# Antibody Fv against a Devosia FlbD family protein

The starting design was an antibody Fv modelled on a flagellar FlbD family protein from Devosia.

Target: MQIIKLTSAVASARPTVYVNVDHIISFSDQAGGCQLRVTGGNNVVAVKETAETVARLIEHAARSQTE

Starting design: VH: QVQLVQSGAEVRKPGASVTVSCKTSGYTFTDFTMVWVRQAPGQGLEWMGVIYPESGETYFAQKFKGRVTLTRDTSTSTVFMELSSLRSDDTAIYYCARFPPDPADLENEEDGDFWGQGTLVTVSS VL: DIVMTQSPLSLPVTPGEAASISCRSSQSLLLTDGNSDLDWYLQKPGQSPQLLIYLGSKRYTGVPHRFSGSGSGTEFTLKISRVEAEDVGVYYCMQLLNGMTFGQGTKVEIK

Modelled complex:
């Protein structure tokens, strides 16, 4: 199970968001960041990181877990 | 020691504006979010908005959009809340509060949320 | 807006008794990591609010073990196993998932 740490793009006093990589269906750039679609129904997560950054974090998390 | 020290009590007439300051010390100002909450006499707590001091980015409760402005001065580690077009039902104690952006930091006493002492704003004709 | 509803709104207790406060949200507060974005605060008379429980069930450092939080998603409970005189005040649940919304508060007092 791999978890990545992202920054919410919605109004929040605690913008840090943890996402399980196995739950990510898709992600794509949006103005000011990225939108992720995750398993569990209507779960859409808007974050400040770009899709490129999200992809990099996913790759890093996978590498860290196999080592 | 983390401190959030707010400016003193204010009295205003309806239609005026008020600014409350929240001066911080004892921590890195830009590492935490700053929240504003108010409490009318005998009532519960009501969120007004949040500012991210590093970027200056702000978000507001829908009820206060258009009337509240949050700003900060990073050189003095101070946040300012301005409420305009005051009405008598804006009479309340106004609090600033520091929140850690990551709740995992709440395992550490020094990284917890801290509240200012409150500022009474009275709006009366 | 996410609406938070507490019950009871008033809770007179005898010292040493247990107390239980319920909180319901209009939307699920479940985070992607399995925690719920729900905190419990105590406001003692004349004081600023102080954190008791975060993420639904985690006790903030220094908070007595007689305080416990439970629940997930939309329904949450704060329990005080043995109420002491210093526990008097108003207890609030609060969501932080989108903006910030407090419940109405539960006034705990010694009867």
């Amino acid at each position: 199970m791999q978890i990545i740490k992202l920054t919410s793009a919605v109004a929040s006093a605690r913008p840090t968001v943890y996402v399980n990589v196995d739950h990510i269906i898709s992600f794509s750039d949006q103005a000011g960041g990225c939108q992720l679609r995750v398993t569990g129904g209507n779960n859409v997560v808007a974050v400040k990181e770009t899709a490129e950054t999200v992809a990099r974090l996913i790759e890093h998390a996978a590498r860290s877990q196999t080592e | 020691q983390v401190q959030l020290v707010q400016s003193g009590a204010e009295v205003r007439k309806p239609g005026a504006s008020v600014t409350v300051s929240c001066k911080t010390s004892g921590y890195t100002f830009t590492d935490f979010t700053m929240v504003w909450v108010r409490q009318a006499p005998g009532q519960g707590l009501e969120w007004m908005g949040v500012i991210y001091p590093e970027s200056g980015e702000t978000y507001f409760a829908q009820k206060f959009k258009g009337r509240v402005t949050l700003t900060r001065d990073t050189s003095t580690s101070t946040v300012f809340m301005e409420l305009s077009s005051l009405r008598s039902d804006d009479t309340a104690i106004y609090y600033c509060a520091r929140f850690p952006p990551d709740p995992a930091d709440l395992e550490n006493e020094e990284d917890g949320d801290f509240w200012g002492q409150g500022t009474l704003v009275t709006v009366s004709s | 807006d996410i609406v938070m509803t507490q019950s009871p709104l008033s809770l007179p207790v005898t010292p040493g008794e247990a107390a239980s406060i319920s909180c319901r949200s209009s939307q699920s507060l479940l985070l992607t990591d399995g925690n719920s974005d729900l905190d419990w605060y105590l406001q003692k008379p004349g004081q600023s609010p102080q954190l008791l429980i975060y993420l639904g069930s985690k006790r903030y450092t220094g908070v007595p073990h007689r305080f416990s939080g439970s629940g997930s998603g939309t329904e949450f409970t704060l329990k005080i196993s043995r109420v002491e005189a210093e526990d008097v005040g108003v207890y609030y649940c609060m969501q932080l998932l989108n903006g910030m919304t407090f419940g109405q508060g539960t006034k705990v007092e010694i009867k």

Numbering is sequential along each chain, and residues without a heavy-chain or light-chain label are the target's. The Fv sat over the Ala9–Pro15 loop. Light-chain Asp37 and Asp39 formed salt bridges with Arg14, CDR-H3 ran along Thr16 and Tyr18, and heavy-chain Glu57 paired with Lys48.

All structures and effects here were computed, and none was confirmed by experiment. Each mutant was compared with the template, the best design up to that point.

## Around Ser12, Ala13 and Arg14

Heavy-chain Tyr52Phe removed a hydroxyl that hydrogen-bonded to the Ser12 backbone. The predicted effect was neutral. The new ring packed on Pro15, and the light-chain Leu96 backbone bonded to Ser12, perhaps compensating.

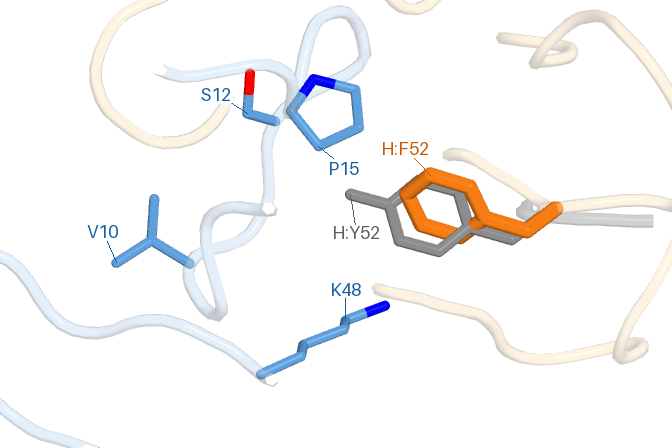
Heavy-chain Tyr52Phe near Ser12 and Pro15, with the old side chain gray, the new one orange and target residues blue. Each close-up shows one of several predicted models, with close polar atoms joined by dashes; the description keeps to bonds found in a majority of the models.

Heavy-chain Phe99Arg + Pro100Ala + light-chain Tyr54Trp replaced, respectively, a ring resting on Ala13, a proline grazing Ala13 and Arg14, and a framework residue skimming Arg14. Binding was predicted to weaken greatly, and no reliable pose emerged. Added positive charge near Arg14 may have been unfavorable, but the substitutions were not separated.

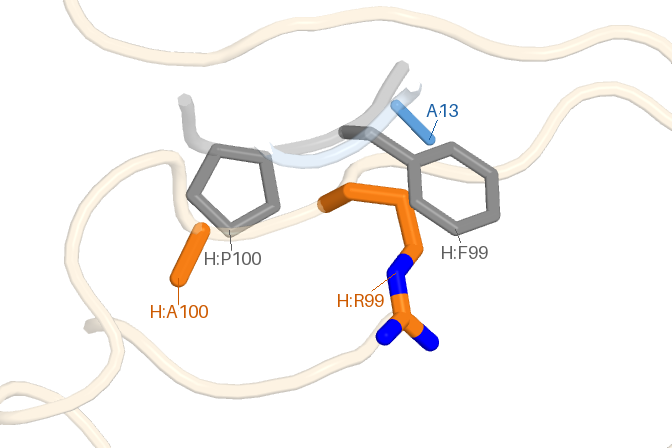
Heavy-chain Phe99Arg + Pro100Ala beside Ala13.

Light-chain Leu96Ser shortened a side chain that lay against Arg14. This was expected to hurt. The serine's backbone bonded to Ser12 and heavy-chain packing on the loop increased, but the light-chain Asp37 salt bridge disappeared. Serine probably offered too little in exchange for the leucine's packing.

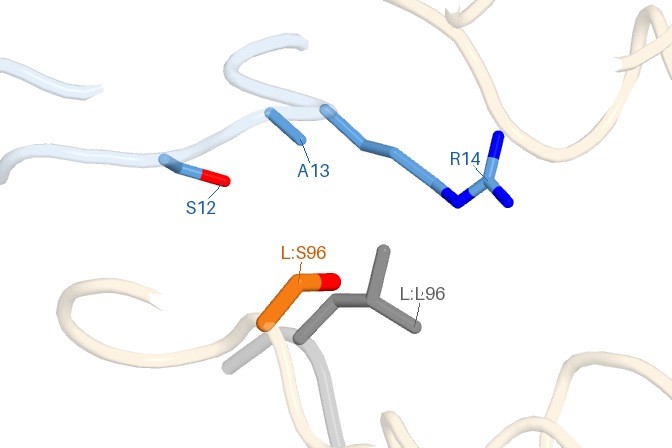
Light-chain Leu96Ser with Ser12, Ala13 and Arg14.

Heavy-chain Ala104Val + light-chain Leu96Ile + Gly99Ile altered an alanine with no stable contact, the same leucine, and a glycine bonded backbone to backbone with Ala11. The predicted effect was strongly negative, leaving the complex without a dependable placement. The β-branched side chains may have crowded the loops, though none could be singled out.

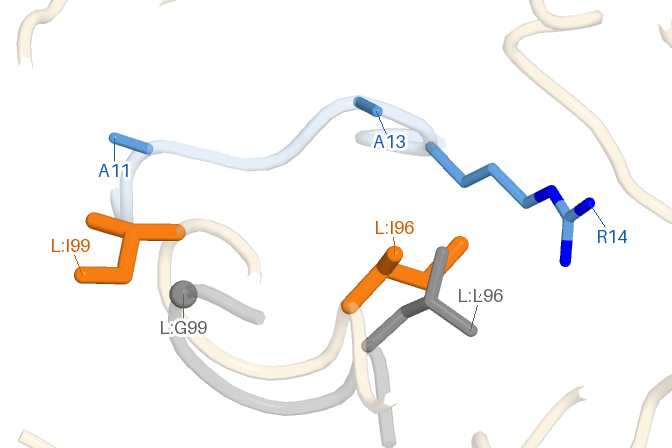
Light-chain Leu96Ile + Gly99Ile near Ala11, Ala13 and Arg14.

## The Thr16–Val19 strand and the adjoining loop

In heavy-chain Thr33Gln + Asp102Leu + Leu106Asn, the threonine had packed on Ala13 and bonded to its backbone, while the leucine had brushed Arg14. The aspartate had paired with Lys5, packed on Thr16 and Tyr18, and hydrogen-bonded to Tyr18. The mutant was expected to hurt badly, and its position was uncertain. Losing the aspartate's polar interactions was one plausible cause among the three changes.

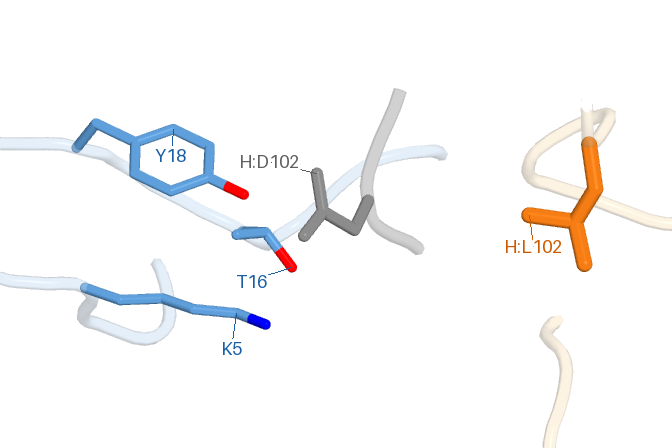
Heavy-chain Asp102Leu overlaid on the template's pose, with Lys5, Thr16 and Tyr18.

Heavy-chain Tyr59Phe + Pro101Asp + light-chain Thr32Lys changed residues that touched Ala9 and Ala11, Pro15 and Thr16, and Tyr18 and Val19, respectively. Together they were predicted to weaken binding sharply. The phenylalanine lost the hydrogen bond to Ala9, the aspartate kept the proline's contacts, and the lysine moved to Val38 and Asn42. Light-chain Asp37 also let go of Arg14. Lost proline rigidity or the lysine's bulk could have contributed.

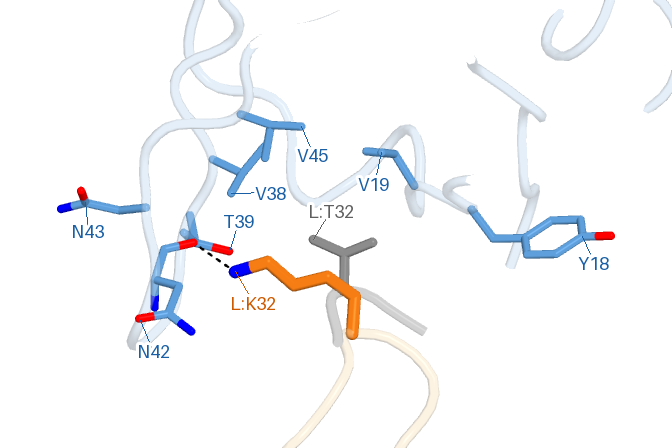
Light-chain Thr32Lys among Tyr18, Val19, Val38 and Asn42.

Light-chain Leu96Asp put a carboxylate where leucine had packed on Arg14. It was predicted to strengthen binding, and the mutant became the template. The aspartate packed on Ser12 and Ala13 and hydrogen-bonded to Ser12 and the backbones of Ala13 and Arg14. Changes elsewhere matched those seen with serine, including the lost light-chain Asp37 salt bridge. The likely difference was that a carboxylate could accept several hydrogen bonds from the loop.

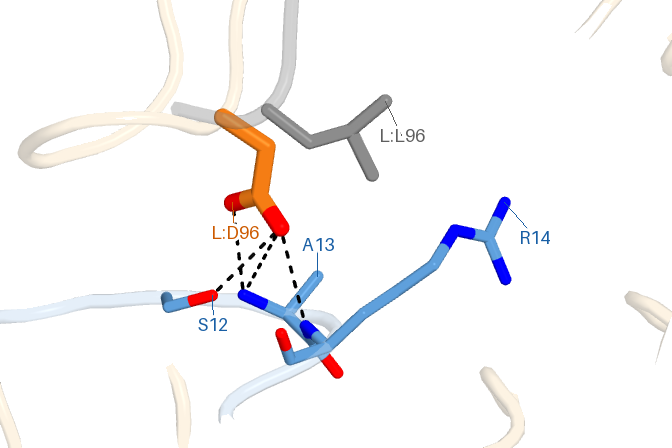
Light-chain Leu96Asp beside Ser12, Ala13 and Arg14.

## CDR-H1 and CDR-L1

Heavy-chain Thr33Asn + light-chain Leu30Phe + Leu31Gln came next. The threonine had bonded to the Ala13 backbone and packed on Ala13 and Pro15. The first leucine had touched Gly41 and Asn42, while the second had no lasting contact. The predicted effect was positive, and all three were carried into the template.

The asparagine and phenylalanine retained their predecessors' hydrogen bonds without the packing, and the glutamine only grazed Val17. Light-chain Thr32 switched its backbone partner from Tyr18 to Asn20, light-chain Ser28 packed on Gly41, and heavy-chain Pro103 reached Thr16. A better-seated CDR-L1 may have been responsible, but no single substitution could be credited.

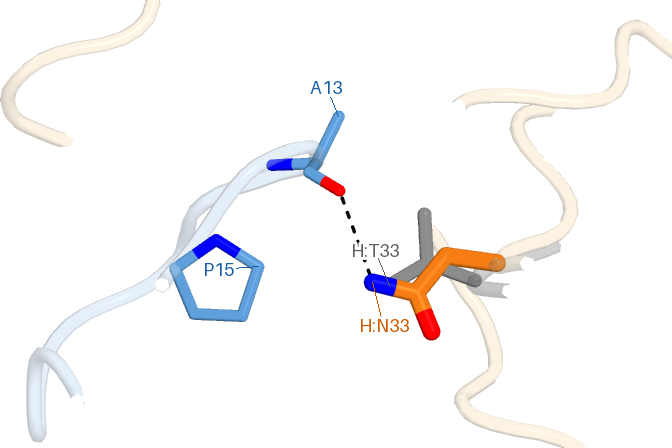
Heavy-chain Thr33Asn next to Ala13 and Pro15.

Heavy-chain Val35Ile enlarged a side chain resting against Ala13. The predicted effect was negative. Isoleucine made only marginal contact there, and CDR-H3 lost packing on Arg14, Pro15 and Thr16, although light-chain Asp37 and Asp96 gained salt bridges to Arg14. The extra carbon may have displaced a snugly fitted loop.

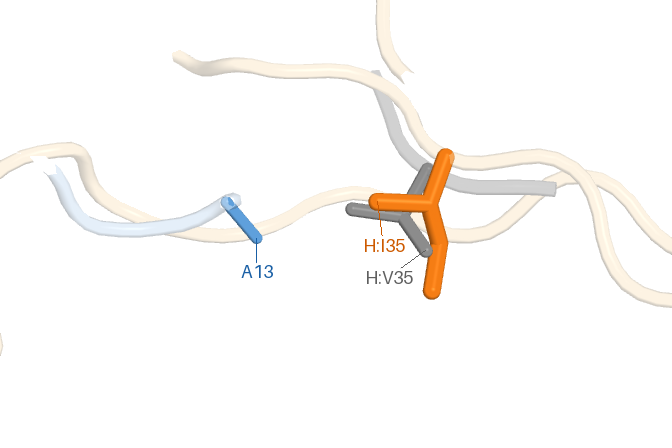
Heavy-chain Val35Ile beside Ala13.

Light-chain Thr32Ser trimmed a residue that bonded to the Asn20 backbone and packed on His23 and Val38. It was expected neither to help nor to hurt. Serine kept the Asn20 bond, packed on Val19 and hydrogen-bonded to His23, suggesting that either small hydroxyl side chain suited the site.

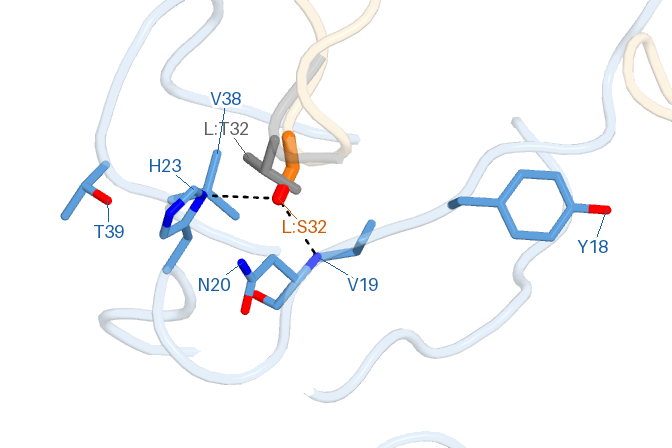
Light-chain Thr32Ser with Val19, Asn20, His23 and Val38.

## CDR-L3 and the surroundings of Arg14

Light-chain Met100Leu exchanged a hydrophobic side chain lying on Ala13. Predicted binding stayed level. Leucine covered both Ser12 and Ala13, apparently doing the same job.

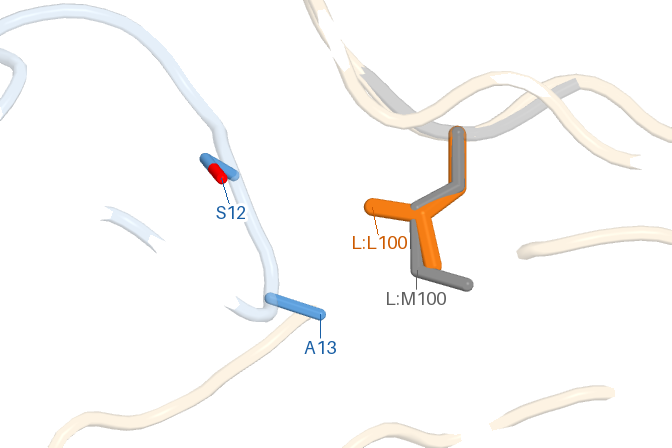
Light-chain Met100Leu against Ser12 and Ala13.

Heavy-chain Asp113Ser removed one of the template's salt bridges to Arg14. Little changed in predicted binding. The serine had no persistent contact, but light-chain Asp37 and Asp96 now paired with Arg14, so neighboring acids probably filled in.

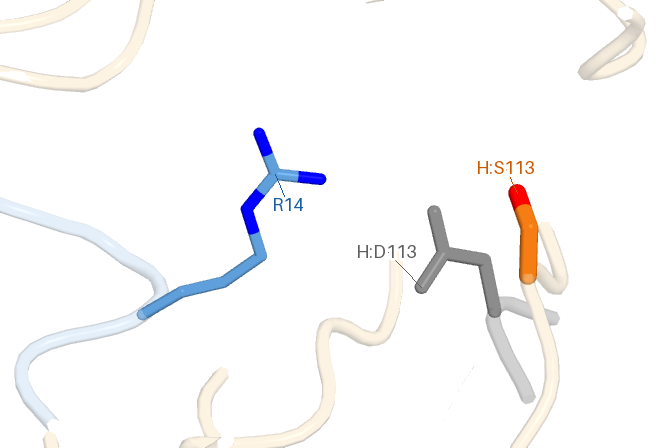
Heavy-chain Asp113Ser near Arg14.

Light-chain Leu97Lys charged a position that only skimmed Val10, Ala11 and Asn42. The predicted effect was negligible. Lysine stayed similarly peripheral, which probably explained the tolerance, even though CDR-L1 lost contacts with Gly41 and Asn42.

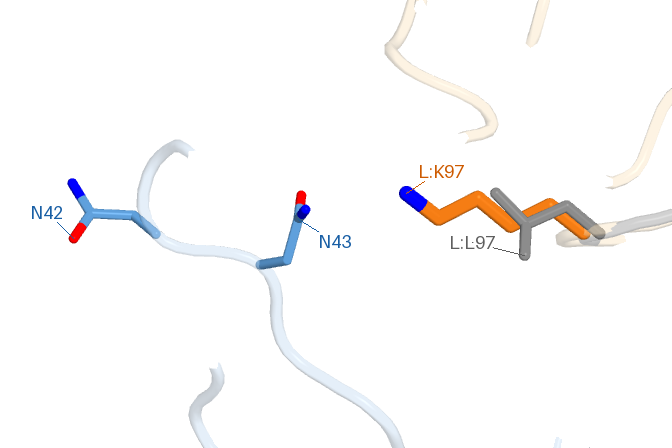
Light-chain Leu97Lys near Asn42 and Asn43.

Heavy-chain Asp113Glu + light-chain Thr32Ser + Tyr60Phe changed that same Arg14 partner, the threonine by Asn20 and His23, and a tyrosine with no regular contact. The combination was expected to make no real difference. Glutamate preserved the salt bridge, serine again bonded to Asn20 and His23, and phenylalanine remained uninvolved. New light-chain salt bridges to Arg14 may have balanced some lost CDR-H3 packing.

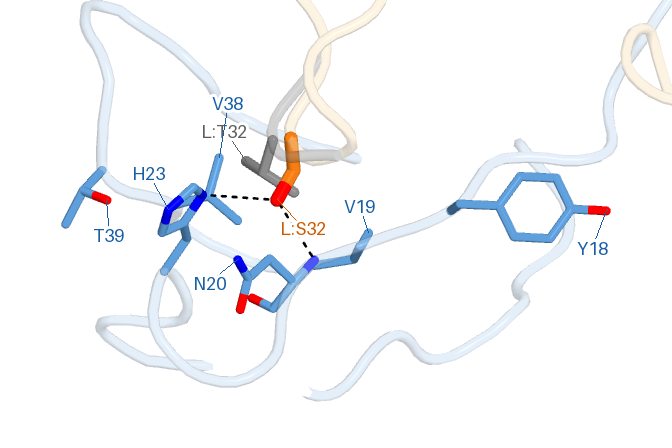
Light-chain Thr32Ser with Val19, Asn20 and His23.

Light-chain Gly99Lys added a long side chain where glycine had bonded to the Ala11 backbone. Binding was predicted to be essentially unchanged. The bond survived, presumably because it involved only main-chain atoms, while packing around Ala13 was reshuffled.

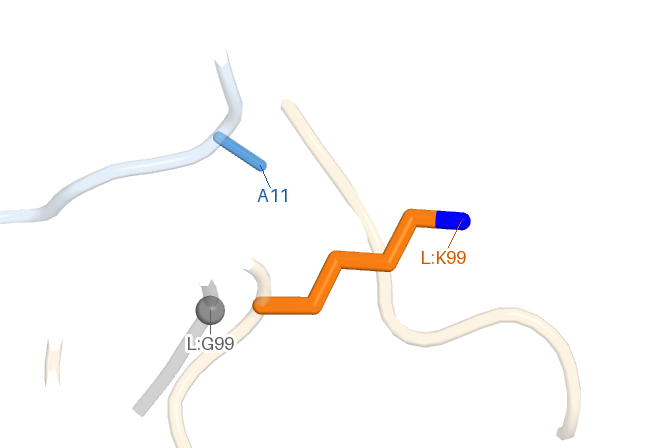
Light-chain Gly99Lys beside Ala11.

## The whole interface

The best design carried heavy-chain Thr33Asn + light-chain Leu30Phe + Leu31Gln + Leu96Asp. It was predicted to bind far more strongly than the starting design, with a confidently modelled interface.

Final design: VH: QVQLVQSGAEVRKPGASVTVSCKTSGYTFTDFNMVWVRQAPGQGLEWMGVIYPESGETYFAQKFKGRVTLTRDTSTSTVFMELSSLRSDDTAIYYCARFPPDPADLENEEDGDFWGQGTLVTVSS VL: DIVMTQSPLSLPVTPGEAASISCRSSQSLFQTDGNSDLDWYLQKPGQSPQLLIYLGSKRYTGVPHRFSGSGSGTEFTLKISRVEAEDVGVYYCMQDLNGMTFGQGTKVEIK

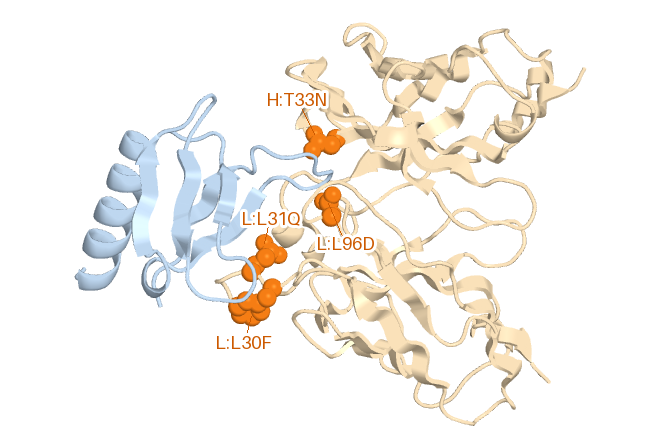
The final complex, with the target pale blue, the binder pale orange and side chains that differ from the start as orange spheres.

The predictions favored gripping the Ser12–Arg14 loop with a carboxylate at light-chain 96, where aspartate surpassed leucine and serine fell short of it. Around Ala13 they favored close nonpolar packing: valine at heavy-chain 35, methionine or leucine at light-chain 100, and the retained heavy-chain Phe99. Arg14 sat among acids, including light-chain Asp39 and heavy-chain Asp113, though the latter was replaceable.

Along the strand, the favored design kept heavy-chain Pro101 and Asp102, neither tested alone, and threonine or serine suited light-chain 32. Lysine was tolerated at light-chain 97 and 99. The predictions argued against extra bulk at heavy-chain 35 and against changing several residues at once when these included the central CDR-H3 contacts or added branching in CDR-L3.